# Side-chain swaps in a nanobody against a lipoyl-binding domain

The starting design is a nanobody that sits against a lipoyl-binding domain-containing protein from Candidatus Thorarchaeota. All structures and binding effects described here are computed, and none is measured.

Target sequence: MEIEGFSFPTELYYHPDHTWAKLEGDRVRVGITPYAVQLAGEISVLTLRPIGKEVMIGGTIATLESNKWVGPLKCPVSGKIVESNLELEKNLGKLLEDSYGEGWISILEPIDLEEDLGQLIYGEVAVRDWMLLEMKGKGSA

Starting nanobody: QVQLQESGGGLVQPGGSLRLSCAASGSVYTIIAMGWYRQPPGKQREWVATIVFFGNTDYADSVKGRFAISRDNAKNTVYLQMNDLKPEDTAVYYCNAKLVRGESWGQGTQVTVSS

Structure prediction before any mutation:
């Protein structure tokens, strides 16, 4: 679906800190939303974690440096890193140009997938509500 | 679960300033927005300010220009800078976190503005 000019595929699970999770068989592909990439500005460094490391939901899956921001990218599900997109470090433009394709950052072997997915933002209504709040800052009761 | 701990309330004279803090702990990765509410004596709880992950803010009309909400994502802490305080700002101030599912509330901190 499209929200204020940004694409948010409805089959993905979203972390509030703007990482996404795609289920691929017994693995989970992880990346960064195009909205977060756009707001980061000119990204200069993406530091990926080594294959074999375990990362818990909410832990650091990677570090991103840009002209506007330096900080951790949060892991959307607990898992063991089985692949890291090292080609992305050579072509950071893919983070925005192909955010949900070649812009992936890590692939995980999940540890507690069903429980972790229950803590993420999923489905058209929930994702729309979340992104409208994020983009427009409207108060809630 | 997410726990919220407020601090910074107190007694201040009209025209004075206070800064409230709210530290979040627990499953902080489920937080989608944070904000402040207040309950004046004998009145219903009312919304004051909201801040989202990327820093967009919104304020109630009664506090615009006097209050500023800010967030330190590394510390999972939000702040409410309250300037030019008036007697009508007297209330218990509550921190709120909107979560992926549901919400969490702090215990409240008393702000009293009196001469």
């Amino acid at each position: 679906m499209e929200i204020e000019g940004f694409s948010f595929p409805t089959e993905l699970y979203y972390h509030p800190d703007h990482t996404w999770a795609k289920l691929e068989g017994d693995r989970v592909r992880v990346g960064i939303t195009p909205y977060a990439v756009q707001l980061a500005g000119e990204i200069s460094v993406l530091t990926l974690r080594p294959i074999g490391k375990e990362v818990m939901i909410g832990g650091t899956i990677a570090t991103l440096e840009s002209n506007k921001w330096v900080g951790p990218l949060k892991c959307p599900v607990s898992g063991k890193i089985v692949e890291s997109n090292l080609e992305l470090e050579k072509n950071l433009g893919k983070l925005l140009e192909d955010s949900y394709g070649e812009g992936w950052i890590s692939i995980l072997e999940p540890i507690d997938l069903e429980e972790d997915l229950g803590q993420l933002i999923y489905g058209e209504v929930a994702v729309r509500d979340w992104m409208l709040l994020e983009m427009k800052g409207k108060g809630s009761a | 679960q997410v726990q919220l701990q407020e601090s910074g309330g107190g007694l201040v004279q009209p025209g004075g300033s206070l800064r409230l803090s709210c530290a979040a702990s627990g499953s902080v990765y489920t937080i989608i927005a944070m904000g402040w509410y207040r309950q004046p004596p004998g009145k219903q709880r009312e919304w004051v300010a909201t801040i989202v992950f990327f820093g967009n803010t919104d304020y109630a009309d009664s506090v615009k220009g006097r209050f500023a909400i800010s967030r330190d994502n590394a510390k999972n802490t939000v702040y409410l800078q309250m300037n030019d305080l008036k007697p009508e700002d007297t209330a218990v101030y509550y921190c709120n976190a909107k979560l992926v599912r549901g919400e969490s509330w702090g215990q409240g901190t008393q702000v009293t503005v009196s001469s």

Numbering runs sequentially along each chain, without an antibody scheme. The binder's CDR1 and CDR3 meet the target around P16, Q119 and I121. CDR2 lies along the target helix carrying L133 and E134, and the framework reaches the target's tail. Each step modifies the parent sequence, meaning the best design so far.

## Step 1: I32->M and V52->F

Binder I32, in CDR1, nestles against target P16, I121 and W130, while V52, in CDR2, meets L133 and E134. What follows from I32->M with V52->F?

Prediction: A large loss, with no reliable placement of the binder. Neither swap can be singled out, and the parent stays.

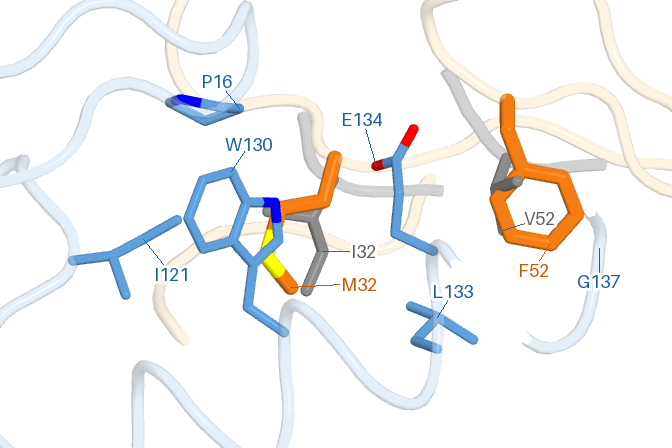
I32->M and V52->F near target P16, W130, L133 and E134, with old side chains gray, new ones orange and target residues blue. Throughout, dashed lines are the polar contacts of just the one model drawn; the text goes by what most predictions agree on, which may be fewer bonds.

## Step 2: Y29->W

In CDR1, Y29 touches target I57, G58 and Q119, hydrogen-bonding to the last. What does tryptophan do here?

Prediction: Predicted affinity holds steady, so tyrosine stays. W29 keeps I57, G58 and the hydrogen bond and adds target H15, suggesting that either polar aromatic fits.

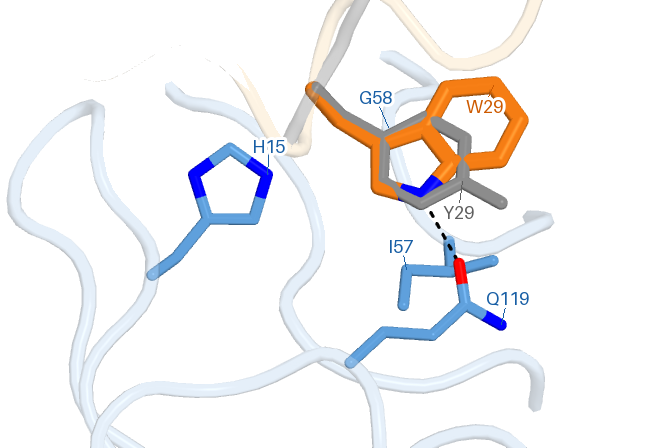
Y29->W beside target H15, I57, G58 and Q119.

## Step 3: T50->L

T50, in CDR2, rests against target G139. How does leucine compare?

Prediction: The variant is predicted to bind more tightly and becomes the parent. L50 still touches G139, so the contacts alone do not explain the gain. A longer nonpolar side chain may fill the space better.

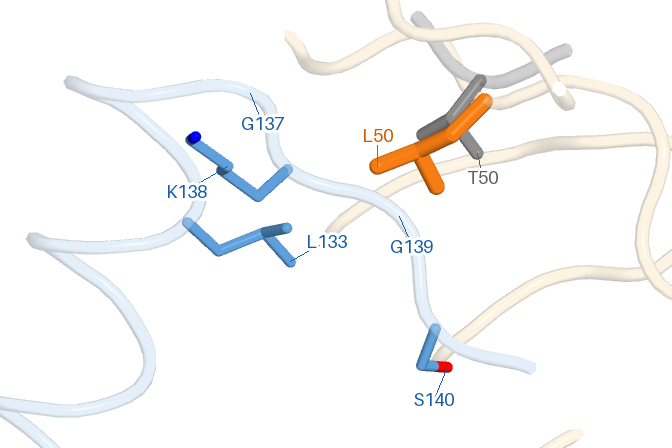
T50->L near target L133, K138 and G139.

## Step 4: A33->N

A33, in CDR1, only grazes target L133. What happens with asparagine?

Prediction: Predicted affinity falls sharply and the pose becomes uncertain, so alanine stays. A larger, polar amide may lack both room and hydrogen-bond partners beside the target's leucine.

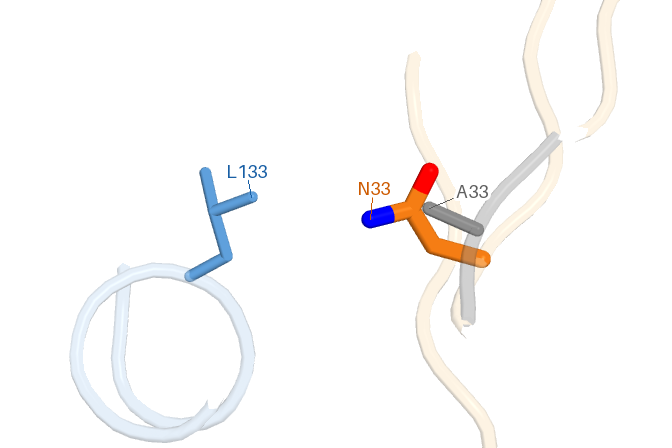
A33->N beside target L133.

## Step 5: D58->P and V100->Y

D58, in CDR2, touches target K138 and hydrogen-bonds to the G139 backbone. V100, in CDR3, meets target P16, Q119, L120 and I121. How do D58->P and V100->Y fare together?

Prediction: The pair is dropped after a large predicted loss, with no dependable pose. Proline could strain the backbone or tyrosine could crowd its site, but the effects are not separated.

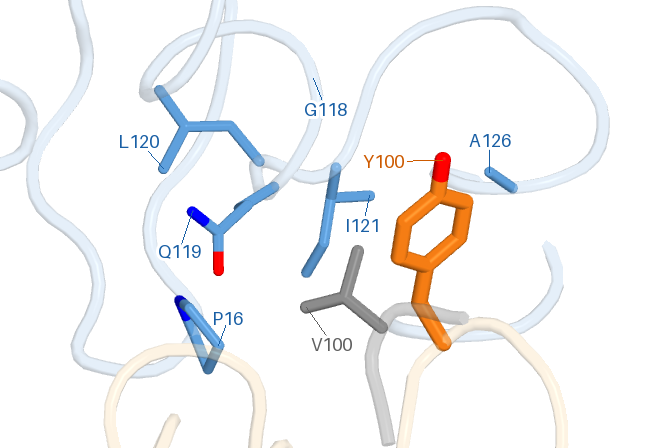
V100->Y among target P16, Q119, L120 and I121.

## Step 6: L50->V

The parent's L50 contacts target G139. What does valine change?

Prediction: This design is predicted to bind more weakly, and leucine stays. V50 loses G139 and just brushes target K138. Valine is about threonine's size, so leucine's advantage probably involves reach as well as nonpolar character.

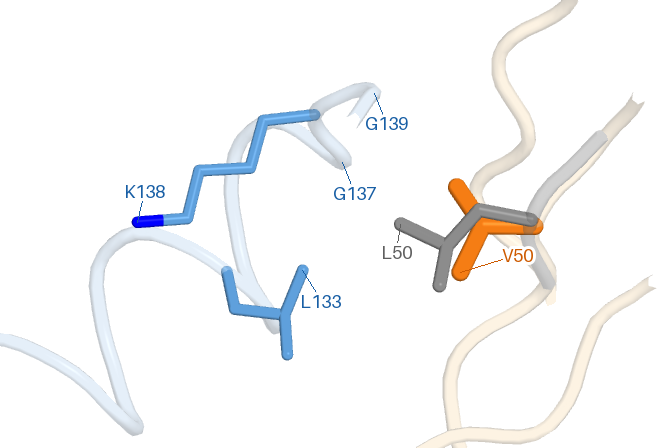
L50->V near target L133, K138 and G139.

## Step 7: V52->F and D58->Q

Binder V52 lies against target L133 and E134, and D58 engages K138 and G139. What comes of V52->F with D58->Q?

Prediction: A predicted gain makes this the new parent. F52 keeps both of valine's partners, while Q58 hydrogen-bonds to the backbone of target L133 and E134 and touches G137. Glutamine's amide may suit the free carbonyls near the helix end, though neither swap earns the credit alone.

Neighbouring binder residues shift too. L50 trades target G139 for L133, F53 gains target W69 and K74, and F54 loses target Y35 and its backbone hydrogen bond to E134.

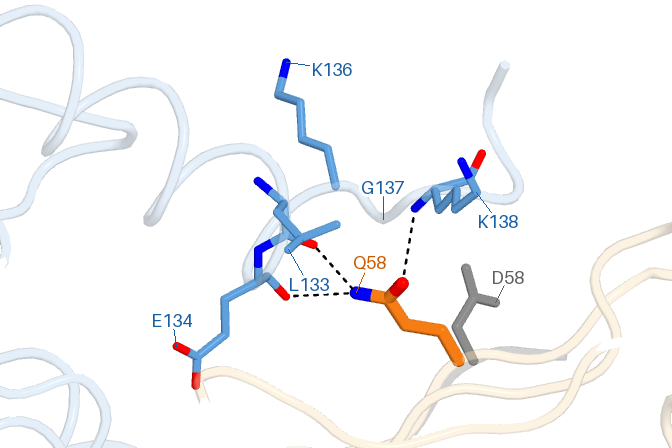
D58->Q near target L133, E134 and G137, with the old binder laid onto the new pose.

## Step 8: I32->M

Binder I32 still meets target P16, I121 and W130. What does methionine do as a single swap?

Prediction: Essentially no change is predicted, and isoleucine stays. M32 keeps the same partners, as might be expected of a similarly sized nonpolar residue. Both swaps from step 1 are tolerated here, so that loss apparently depends on the surrounding sequence.

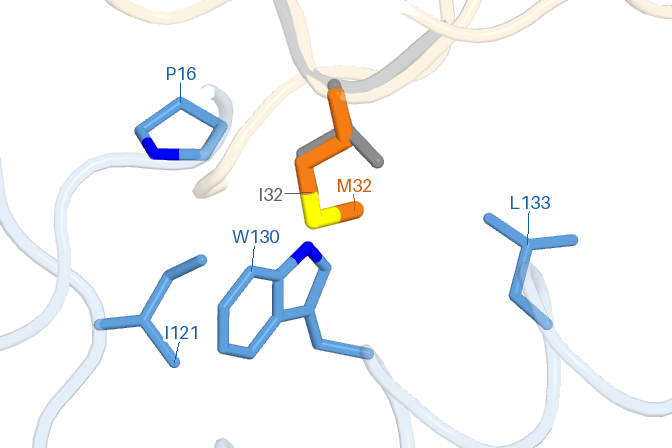
I32->M against target P16, I121 and W130.

## Step 9: I32->V

Valine is one carbon smaller than I32. How does it fare on the same target patch of P16, I121 and W130?

Prediction: Predicted binding is about level, leaving the parent unchanged. V32 loses I121 but keeps P16 and W130, which seem to suffice.

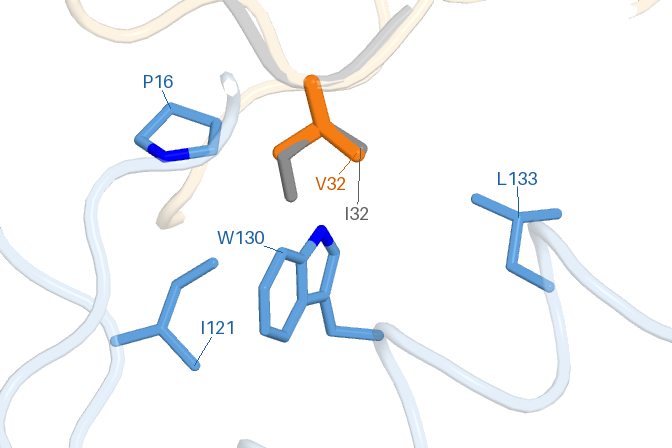
I32->V near target P16, I121 and W130.

## Step 10: Q58->E

Binder Q58 hydrogen-bonds to the backbone of target L133 and E134 and touches G137. What does glutamate do in its place?

Prediction: Predicted affinity falls steeply, so glutamine stays. E58 loses the hydrogen bonds and only skims G137, while binder L50 loses target L133. The likely reason is that a carboxylate cannot donate to backbone carbonyls, and target E134 may also repel it.

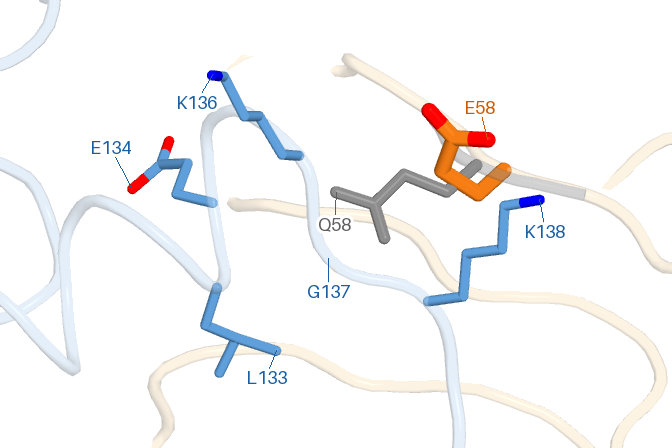
Q58->E beside target L133, E134 and G137.

## Step 11: Y29->F and F52->K

Binder Y29 now touches target I57 and Q119, and its backbone hydrogen-bonds to H15. F52 covers target L133 and E134. What results from Y29->F with F52->K?

Prediction: The pair is predicted to bind far more weakly, without a trustworthy pose, and is discarded. Replacing a ring with a charge beside target L133 could be costly, but the missing tyrosine hydroxyl may also contribute.

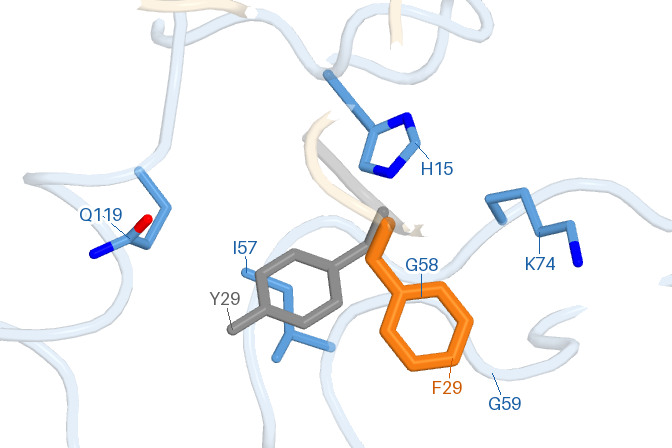
Y29->F near target H15, I57 and Q119, with the variant laid onto the earlier design's pose.

## Step 12: F52->W

Binder F52 sits against target L133 and E134. How does tryptophan compare?

Prediction: A large predicted loss leaves phenylalanine in place. The variant's position is uncertain, and its double ring may be too bulky against the helix.

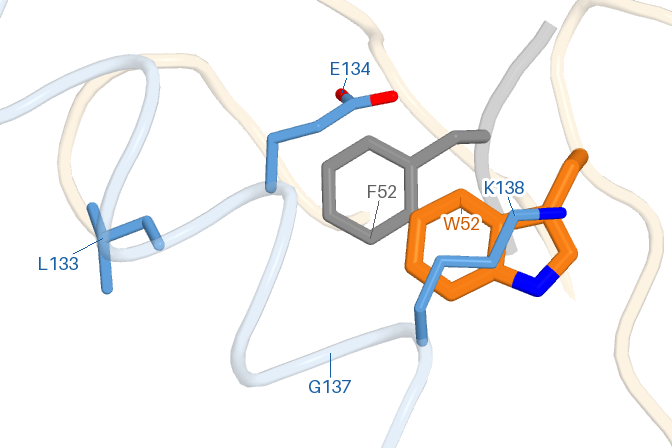
F52->W beside target L133, E134 and G137.

## Step 13: Y29->F and F53->L

Binder Y29 engages target H15, I57 and Q119, while F53, in CDR2, touches D17, W69 and K74. What is the effect of Y29->F with F53->L?

Prediction: Predicted affinity drops a long way, no clear pose emerges, and the parent stays. Losing the ring beside target W69 may matter, but Y29->F is never tested alone and remains a possible cause.

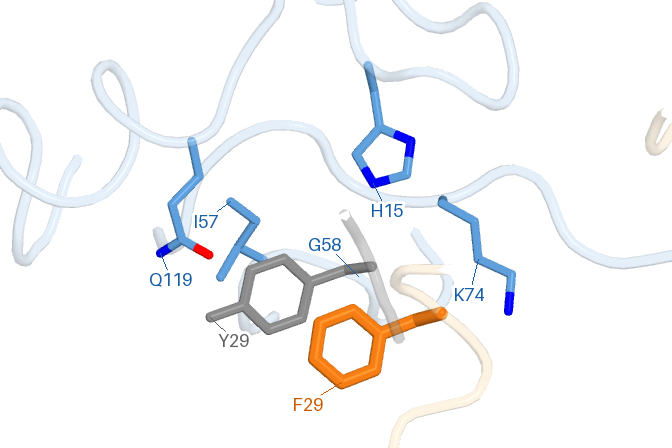
Y29->F near target H15, I57 and Q119.

## Step 14: F52->L

Leucine is nonpolar like F52 but has no ring. What does it do against target L133 and E134?

Prediction: The predicted loss is large and the pose unresolved, so F52 stays. Valine serves in earlier parents, so the preference for a flat ring may belong to this rearranged interface.

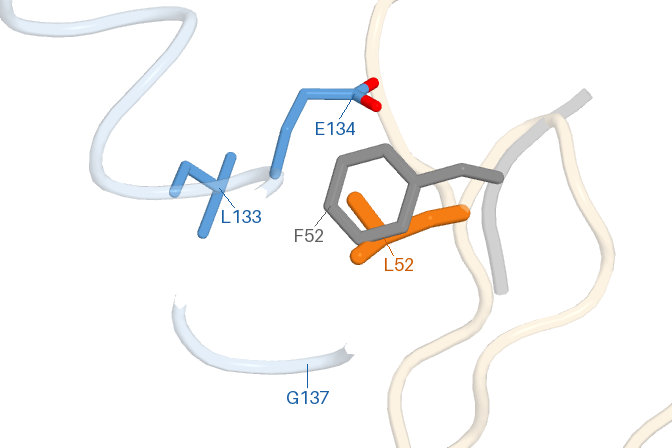
F52->L beside target L133, E134 and G137.

## Step 15: F53->T

Binder F53 spans target D17, W69 and K74. What happens with threonine?

Prediction: The variant is predicted to bind much more weakly and is set aside. T53 touches and hydrogen-bonds to D17 but loses W69 and K74, while binder V100 gains target L120. The new contacts apparently cannot replace the ring's broad surface.

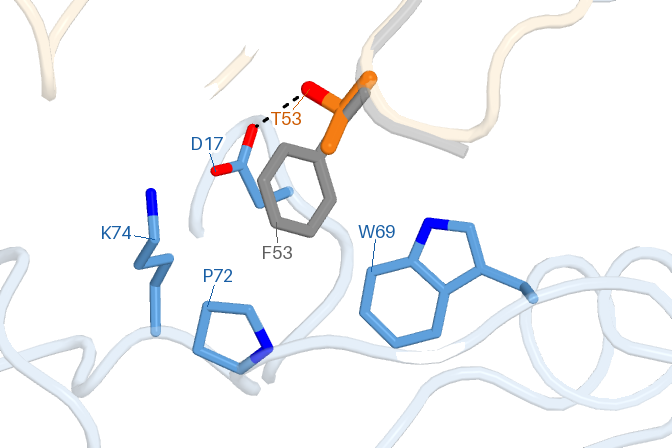
F53->T near target D17, W69 and K74.

## Step 16: F52->Y

Tyrosine adds a hydroxyl to the F52 ring, which contacts target L133 and E134. What is its effect?

Prediction: Phenylalanine stays, since predicted affinity falls sharply and the binder cannot be placed with confidence. The hydroxyl may clash or be buried without a partner.

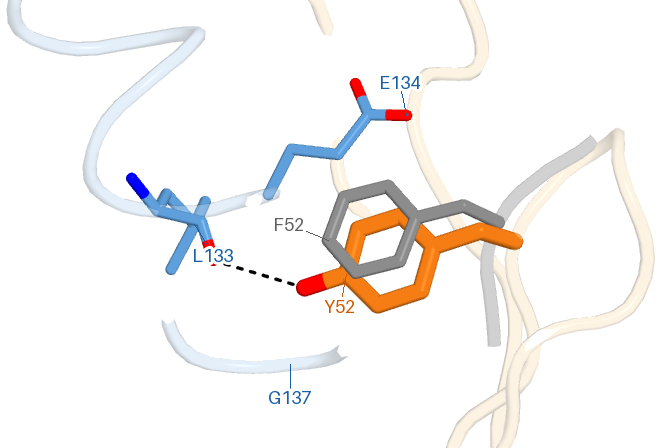
F52->Y beside target L133, E134 and G137.

## Step 17: N56->S

N56, in CDR2, touches target L39 and hydrogen-bonds to E134. How does serine compare?

Prediction: A large predicted loss keeps asparagine in the parent. S56 makes only slight contact with E134, probably because it is too short. Binder F54 also loses target L39, and Q58 exchanges its hydrogen bond to the target's E134 backbone for one to the G139 backbone.

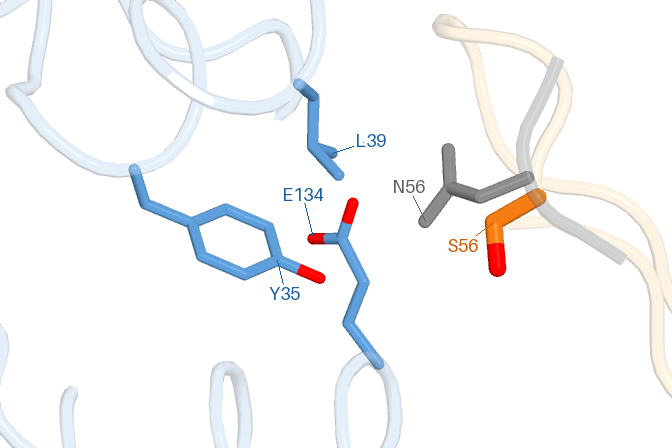
N56->S near target Y35, L39 and E134.

## Step 18: I32->A

Binder I32 contacts target P16, I121 and W130. What does alanine do there?

Prediction: Binding is predicted to be far weaker, with the pose in doubt, so isoleucine stays. A lone methyl probably leaves a gap that valine, isoleucine and methionine can fill.

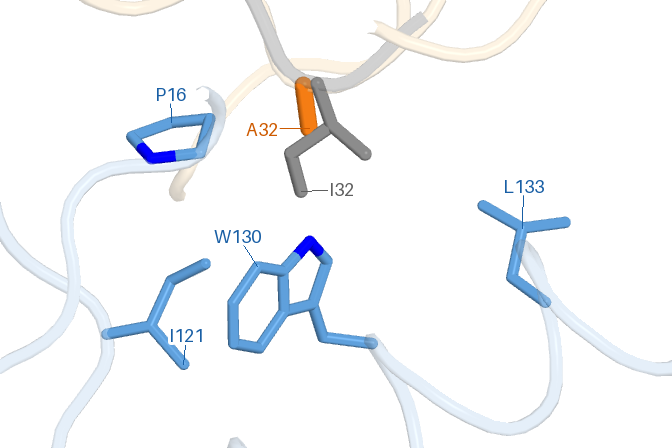
I32->A near target P16, I121 and W130, with the variant laid onto the earlier design's pose.

## The resulting design

The best design comes from step 7 and carries T50->L, V52->F and D58->Q. It shows a large predicted gain over the start, with a confidently modelled interface.

Final nanobody: QVQLQESGGGLVQPGGSLRLSCAASGSVYTIIAMGWYRQPPGKQREWVALIFFFGNTQYADSVKGRFAISRDNAKNTVYLQMNDLKPEDTAVYYCNAKLVRGESWGQGTQVTVSS

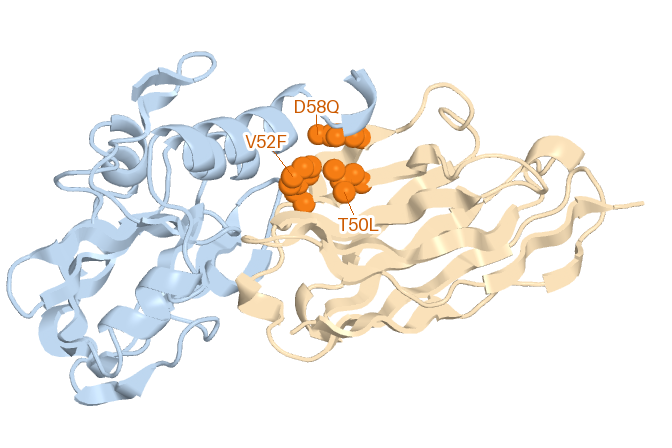
The final complex, with the target pale blue, the binder pale orange and side chains that differ from the start as orange spheres.

## What this target wants

The predictions favor a closely fitted CDR2. Binder L50 and F52 supply nonpolar surface against target L133, and the F53 ring reaches target W69 and K74. The amides of N56 and Q58 provide hydrogen bonds around target E134. Binder F54, never varied, adds contacts with target H18, A36, L39 and W69.

In CDR1, they favor a medium-sized nonpolar residue at 32 against target P16 and W130, alanine over asparagine at 33, and either tyrosine or tryptophan at 29.

They disfavor shortening binder positions 50, 53 or 56, cutting 32 down to alanine, putting glutamate at 58, or replacing F52 with leucine, tyrosine or tryptophan. These preferences can depend on neighbouring residues, so each holds best in the parent where it is tested.